# Reading a nanobody interface on a DUF3253 domain-containing protein

The target is a DUF3253 domain-containing protein from Pseudomonadota.

Target sequence: MTSTRYVERILELLAQRDSGKPICPSEVLPVEERKDKVKMEEVREAARGLERKGEIEITQKGRAVDPKSIKGPIRLRLKK

Starting nanobody, numbered sequentially along the chain: EVQLVESGGGLVQAGGSLRLSCVASGITIENNMMAWYRQPPGNERDWVATIFKEYLLYADSVKGRFTVSRDNAKNTLYLQMNSLEPEDTATYYCWDHQNGIWGQGTLVTVSS

Here is the predicted structure of the unmutated complex.
Amino acid sequence: MTSTRYVERILELLAQRDSGKPICPSEVLPVEERKDKVKMEEVREAARGLERKGEIEITQKGRAVDPKSIKGPIRLRLKK
Amino acid sequence: EVQLVESGGGLVQAGGSLRLSCVASGITIENNMMAWYRQPPGNERDWVATIFKEYLLYADSVKGRFTVSRDNAKNTLYLQMNSLEPEDTATYYCWDHQNGIWGQGTLVTVSS
């Protein structure tokens, strides 16, 4: 229900964050849902969709990374 | 020098319409995340609408009544406000997220 809503939520959060500052994907979900692995994967899929369109970057430790080789926590930021 | 200059505010009766403009200079707004905010008298500045590429995002209080758009050739952001209510009374500001720049604001007063 769904990836369009998650895309909008990602962009809403980024719009309200200071320029250049990232968000964590878990911020898309209410606190009580953040351990739901299915919903977290849906959020990450929404982020990958935005990244493929060149609209955001997926980063680790401040560096843009290849989504297919990622292990561990990621952050999302607007593309410059 | 980067500037955002809003215009189009004024006094309008409830149920009426206004179109606000925000002319940008010193930057190109086409690919930026651009937004309208408003500050009601005596209150904090509230988000109204955002345009970023093909994405249009609206605060719940304005969905269906307000439309954000831009004209890239004129480097101008617009806010079309329809079905205005007294609660829409505020100073409206244009915001460029990437540059961190606000406009000076344009006052909209909606009378009952």

Every structure and every binding effect described below comes from computation; none has been measured at the bench.

## 1. N99->Q

The starting design is the first template. What happens if N99, in CDR3, becomes the slightly longer Q?

Prediction: the substitution is predicted to be neutral, and the template stays. N99 has no lasting contact with the target, and neither does Q99. Elsewhere, W47 now packs against the target's E12, while K63 comes near the target's R5, a pairing of like charges. Lengthening a side chain that touches nothing probably matters little.

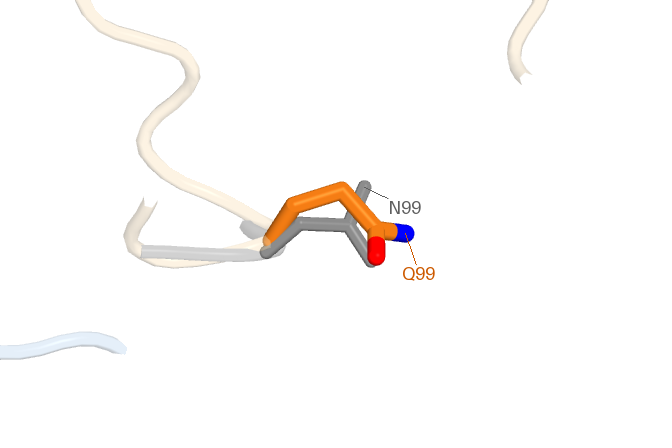
Close-up of N99->Q, old side chain in gray and new one in orange, with no target residue (blue) close enough to be drawn. Only one of the repeated predictions is pictured each time, with dashes for its possible hydrogen bonds; the text follows the consensus of the predictions, so the two can differ.

## 2. T50->I, Y55->V, L57->R

Three CDR2 residues change together. How does this mutant compare with the template?

Prediction: predicted binding is much weaker, so the template is kept. In the template, Y55 packs against the target's V7, L11, L50 and E55 and hydrogen-bonds to its K53 and E55. L57 packs on E8, L11 and E12, and T50 only grazes A15. The mutant's modelled pose is too uncertain to read new contacts. One likely factor is that V55 has neither the ring nor the hydroxyl of tyrosine, but the three effects cannot be separated.

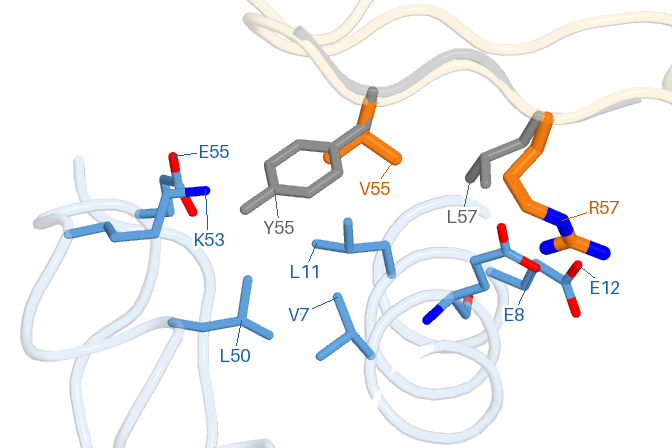
Close-up of L57->R and Y55->V, laid onto the earlier design's pose, with target residues including V7, L11, K53 and E55.

## 3. E54->Q, L57->T

What if CDR2 loses a charge at position 54 and a greasy side chain at 57?

Prediction: the pair is predicted to weaken binding, and the template is unchanged. E54 forms a salt bridge with the target's K53, although it also sits near the like-charged E55 of the target. L57 packs on E8, L11 and E12. No reliable placement emerges for either new residue. Neutral Q54 cannot form a salt bridge, which may contribute; the share due to T57 is unknown.

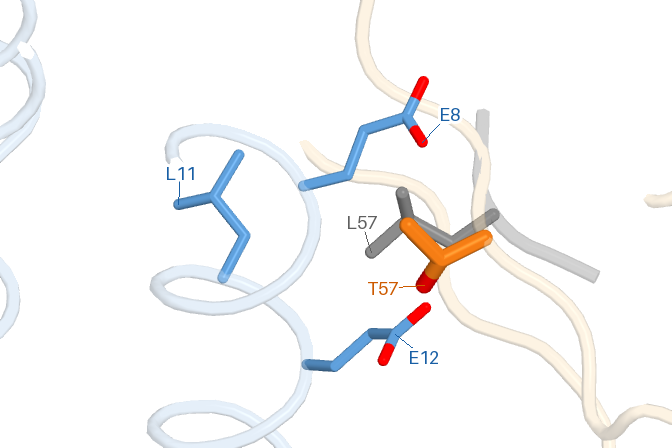
Close-up of L57->T, with target residues E8, L11 and E12.

## 4. Y55->F, H97->L

Here Y55 in CDR2 loses its hydroxyl, and H97 in CDR3 becomes a nonpolar leucine. Does the interface tolerate both?

Prediction: the mutant is computed to be unfavorable, so the template carries on. The H97 side chain hydrogen-bonds to the backbone of the target's L14 and R17 and packs on A15, S19 and L78; its own backbone hydrogen-bonds to S19. The new contacts cannot be read with confidence. Leucine's side chain cannot hydrogen-bond, a plausible cost, though F55 may share the blame.

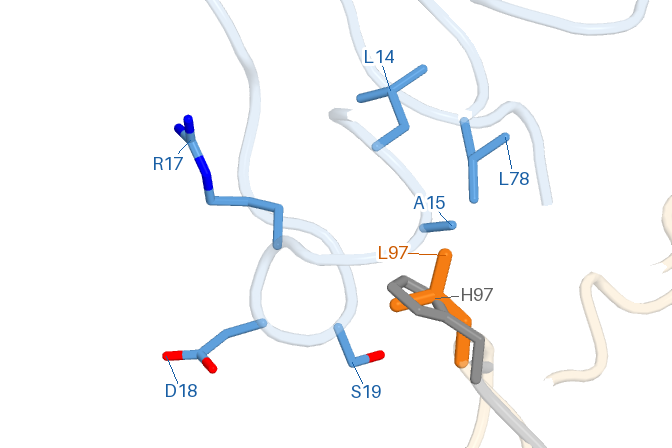
Close-up of H97->L, with target residues L14, A15, R17, D18, S19 and L78.

## 5. M33->F

M33 lies in CDR1 and packs on the target's L11, A15 and L78. Can an aromatic ring take its place?

Prediction: the swap is predicted to be neutral, and the template remains. F33 still packs on A15 and L78 but gives up L11. Around it, W47 gains packing on A15 while H97 loses its own. Both side chains are large and nonpolar, which probably explains why one can stand in for the other.

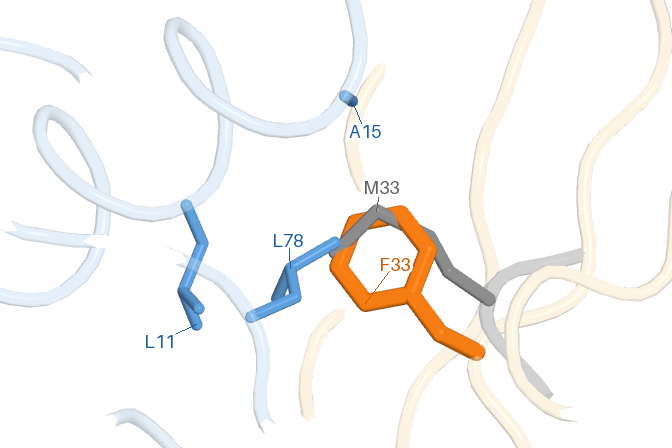
Close-up of M33->F, with target residues L11, A15 and L78.

## 6. M33->I, Y55->I, H97->I

What if isoleucine replaces one residue in each CDR: M33, Y55 and H97?

Prediction: this mutant is predicted to impair binding severely, and the template does not change. Y55 and H97 supply both packing and side-chain hydrogen bonds to the target, whereas M33 supplies packing alone. The model gives no dependable pose for the replacements. Isoleucine can pack but cannot hydrogen-bond through its side chain, so lost polar contacts are a reasonable suspect, with no single substitution isolated.

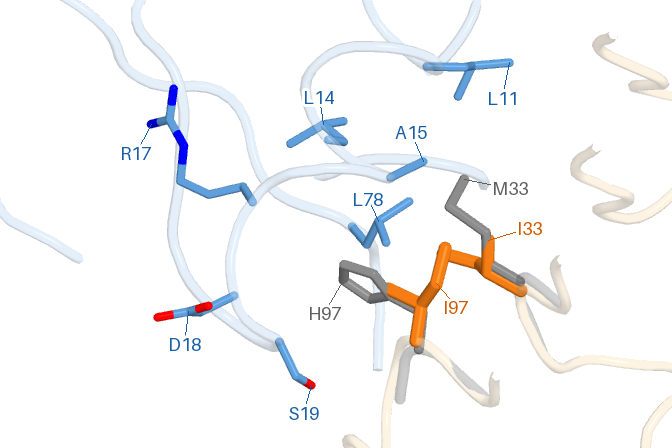
Close-up of H97->I and M33->I, laid onto the earlier design's pose, with target residues including L11, A15, S19 and L78.

## 7. T50->V, K53->S, Y55->G

CDR2 is altered again, this time with smaller side chains at 53 and 55. What follows?

Prediction: predicted binding is far weaker, and the template holds its place. The binder's K53 packs on the target's E55, Y55 makes the broad set of contacts described earlier, and T50 hardly meets A15. Where the new residues settle is unclear. G55 has no side chain with which to replace tyrosine's contacts, probably a serious loss, although the other two changes may add to it.

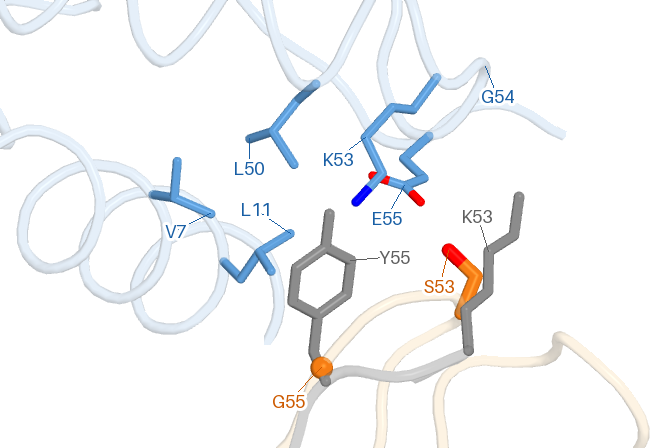
Close-up of Y55->G and K53->S, laid onto the earlier design's pose, with target residues including V7, L11, K53 and E55.

## 8. F52->W, Y55->F, Q98->L

Two CDR2 aromatics are exchanged for other aromatics, and Q98 in CDR3 becomes nonpolar. Which way does the balance tip?

Prediction: overall, the mutant is predicted to be neutral, leaving the template in place. W52 keeps F52's packing on the target's L11, E55 and L78. F55 retains L11 and E55 but loses V7, L50 and both hydrogen bonds. Q98's backbone hydrogen bond to S19 gives way to a faint touch by L98, and H97 loses its backbone bond to S19. In return, the binder's K53 forms a salt bridge with the target's E55, and W47 packs on E12; K63 also nears like-charged R5. Gains and losses may simply offset.

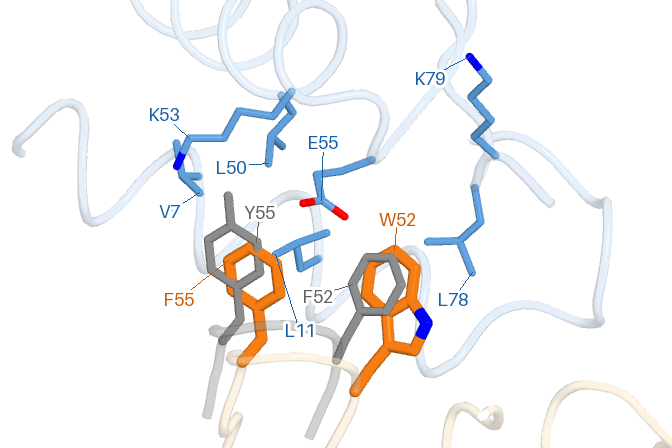
Close-up of Y55->F and F52->W, with target residues including V7, L11, K53, E55 and L78.

## 9. Y55->H, Q98->N

What if Y55 becomes a smaller, polar ring while Q98 becomes one carbon shorter?

Prediction: the pair is predicted to strengthen binding, and this mutant becomes the new template. H55 packs on the target's L11 and hydrogen-bonds to E55, without tyrosine's contacts to V7, L50 and K53. N98 only brushes S19, where Q98 had a backbone hydrogen bond. Fewer contacts do not explain a gain. Histidine's polar ring may suit acidic E55, but the contribution of N98 is not separated.

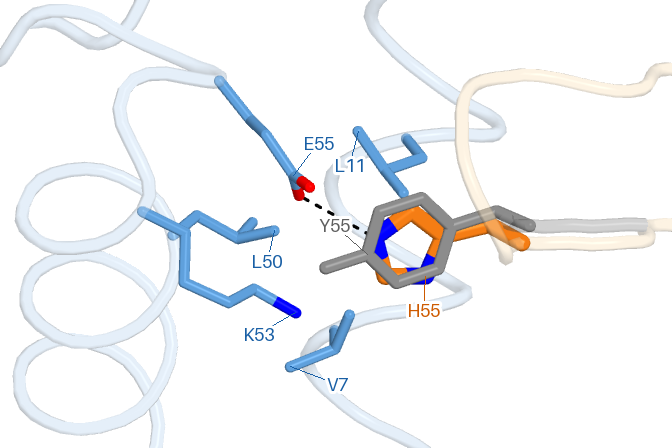
Close-up of Y55->H, with target residues V7, L11, L50, K53 and E55.

## 10. K53->F

The binder's K53, in CDR2, packs on the target's E55. What does a phenylalanine do there?

Prediction: the substitution is computed to be favorable, and it is carried forward in a new template. F53 still packs on E55. Meanwhile M33 gains packing on L14, and H97 and N98 both pack on L78; L57 lets go of E8. Since this change is made alone, the predicted gain belongs to it. The ring's larger nonpolar surface may help, perhaps by favoring those neighboring contacts.

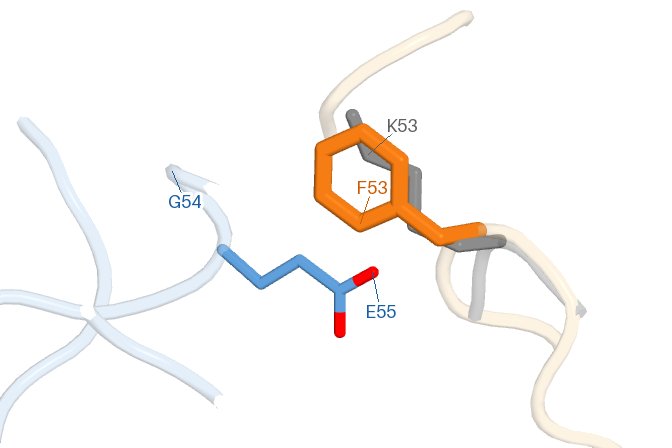
Close-up of K53->F, with target residues G54 and E55.

## 11. T50->D, F53->L, L57->M

Does CDR2 accept an acid at 50, a leucine in place of F53 and a methionine at 57?

Prediction: the combination is predicted to be strongly deleterious, so the template stands. T50 barely reaches the target's A15, F53 packs on E55, and L57 packs on L11 and E12. The model cannot place the new side chains convincingly. D50 would bring a negative charge towards nonpolar A15, a possible penalty, but the trial does not single out any of the three.

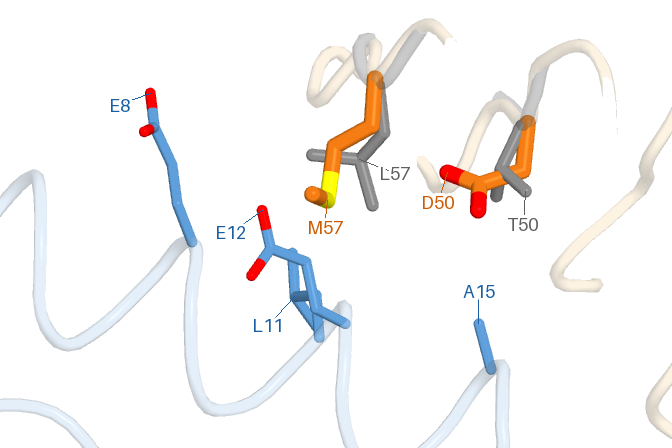
Close-up of L57->M and T50->D, laid onto the earlier design's pose, with target residues E8, L11, E12 and A15.

## 12. M33->Q, W95->T, H97->Y

What happens when M33 in CDR1 turns polar while W95 and H97 in CDR3 also change?

Prediction: predicted binding is much weaker, and the template is retained. M33 packs on the target's L11, L14, A15 and L78, but Q33 only skims A15 and L78. W95's slight touch on S19 disappears with T95. Y97 packs on D18 and S19 without H97's hydrogen bonds. N98 loses L78 and the K79 backbone, and G100 loses its backbone bond to S19. New packing by W47 on A15 and Q16, and by T50 on A15, evidently does not compensate. Polar Q33 is probably a poorer match for the nonpolar patch.

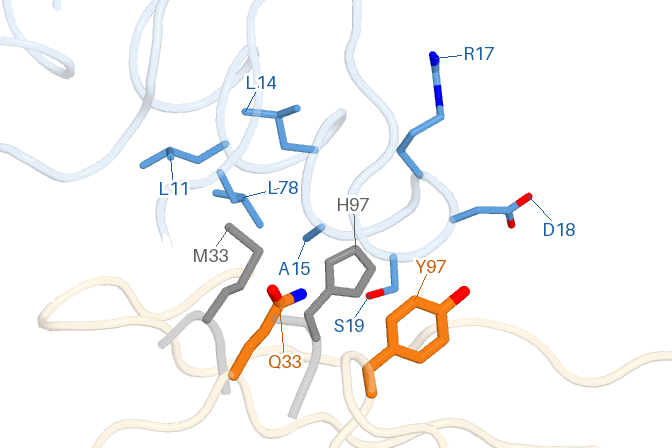
Close-up of H97->Y and M33->Q, with target residues including L11, L14, A15, S19 and L78.

## 13. E30->S, N31->L, L57->W

Two CDR1 residues without lasting target contacts change alongside L57 in CDR2. Is the mutant any different?

Prediction: the trio is predicted to improve binding, and all three substitutions enter the new template. S30 and L31 still make no steady contact. W57 packs on the target's L11 and E12, just as L57 did. H97's side chain gains a hydrogen bond to the backbone of A15, while M33 gives up L11 and L14. Tryptophan's larger aromatic surface may help, but the contacts do not settle which change matters.

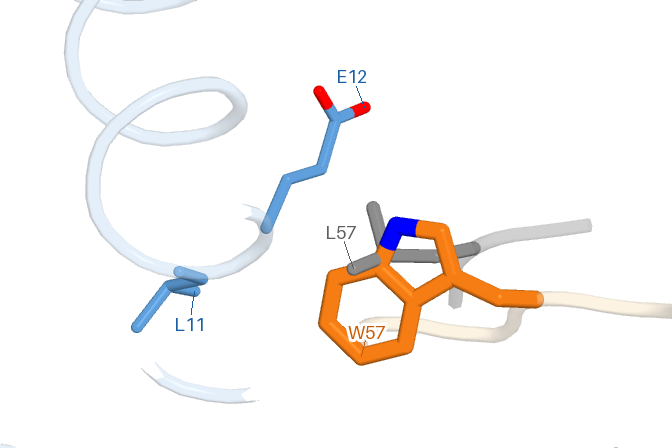
Close-up of L57->W, with target residues L11 and E12.

## 14. E54->H, N98->W

How does the template respond to histidine at 54 in CDR2 and tryptophan at 98 in CDR3?

Prediction: the mutant is computed to be highly unfavorable, and the template is untouched. E54 holds its salt bridge with the target's K53. N98 packs on L78, and its side chain hydrogen-bonds to the backbone of K79. The new arrangement is too uncertain to interpret. H54 lacks glutamate's negative charge and W98 is far bulkier than asparagine; either could be costly.

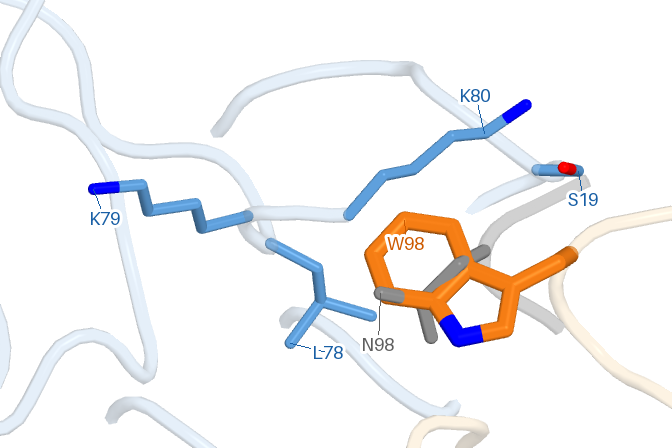
Close-up of N98->W, with target residues S19, L78, K79 and K80.

## 15. H97->W, G100->H

Is there room in CDR3 for larger rings at 97 and 100?

Prediction: the pair is predicted to weaken binding greatly, so the template persists. H97's side chain bonds to the backbone of the target's L14, A15 and R17 and packs on A15 and L78. The backbones of H97 and G100 both hydrogen-bond to S19. No trustworthy pose shows what replaces this network. Added bulk at two closely fitted positions is a likely problem, shared in unknown proportion.

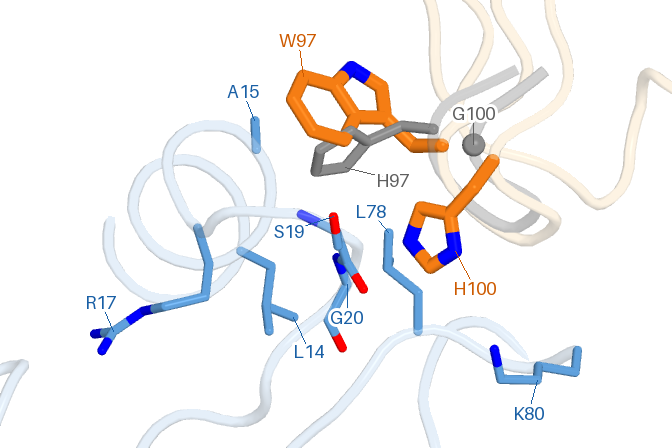
Close-up of H97->W and G100->H, with target residues including L14, A15, R17, S19 and L78.

## 16. H55->N, N98->S

Can two smaller polar residues do the work of H55 and N98?

Prediction: predicted binding is far weaker, and the template remains. H55's packing on the target's L11 and its hydrogen bond to E55 fade to light touches by N55. S98 likewise makes only weak contact with S19, L78, K79 and K80, replacing firm packing on L78 and a bond to the K79 backbone. W95 gains packing on S19. The shorter side chains probably reach less well, and N55 also lacks a ring.

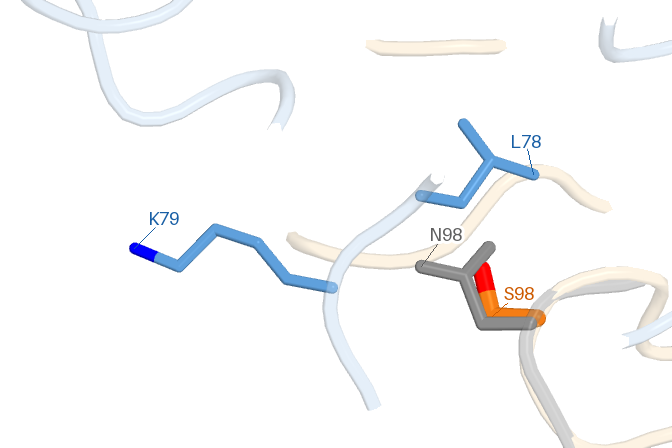
Close-up of N98->S, with target residues L78 and K79.

## 17. H55->E

What if H55 alone becomes an acid?

Prediction: this single substitution is predicted to be severely deleterious, and the template is not replaced. H55 packs on the target's L11 and hydrogen-bonds to its E55. The pose of the new side chain is unreliable, but a glutamate here would probably bring negative charge towards the target's own E55, and like charges repel.

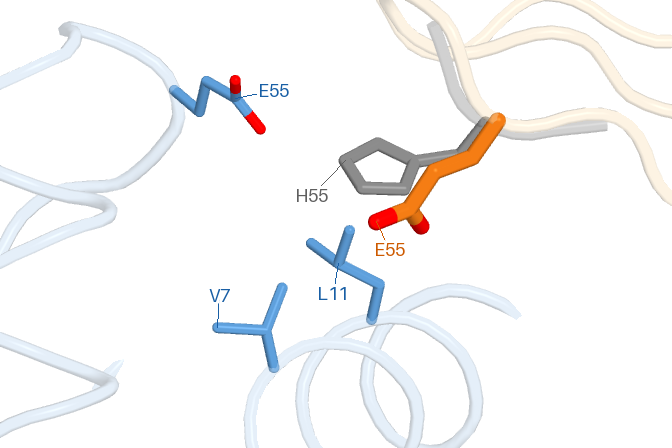
Close-up of H55->E, laid onto the earlier design's pose, with target residues V7, L11 and E55.

## The design that leads

The best design overall is the mutant from trial 13, which also carries the substitutions from trials 9 and 10. Its predicted binding is far stronger than that of the starting design.

Final nanobody sequence: EVQLVESGGGLVQAGGSLRLSCVASGITISLNMMAWYRQPPGNERDWVATIFFEHLWYADSVKGRFTVSRDNAKNTLYLQMNSLEPEDTATYYCWDHNNGIWGQGTLVTVSS

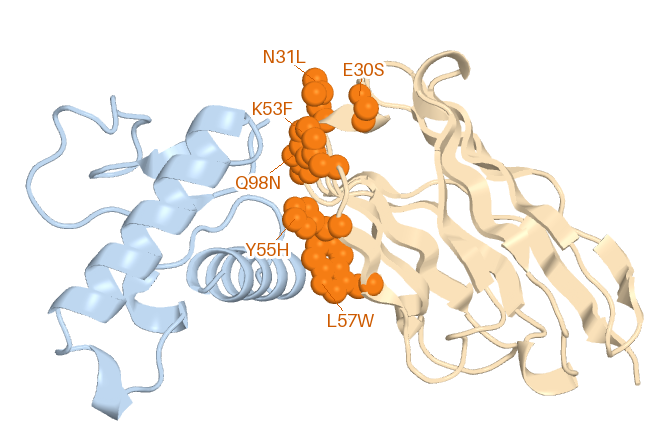
The whole final complex, target in pale blue and binder in pale orange, with side chains that differ from the start shown as orange spheres.

## What this target wants from a binder

The predictions favor an aromatic CDR2 face. F52 packs on the target's L11, E55 and L78, and W52 keeps those contacts. F53 is the clearest gain, because it was tested alone. W57 covers L11 and E12, though its benefit is not separated from the changes at 30 and 31.

At position 55, the predictions favor a ring, with histidine in the best design. Every mutant without a ring there fares far worse, but only glutamate was tested alone; an acid facing the target's E55 is best avoided. Keeping E54 for its salt bridge with the target's K53 is sensible, if unproven, since both replacements came with other changes.

M33 calls for a large nonpolar side chain to meet A15 and L78, and phenylalanine serves about equally well. In CDR3, H97 combines packing with hydrogen bonds to the target's backbone, and all mutants replacing it are predicted to do worse, always in company. N98 appears to suit L78 and K79 better than serine or tryptophan, and G100 is best left small, with the same caution about combined changes.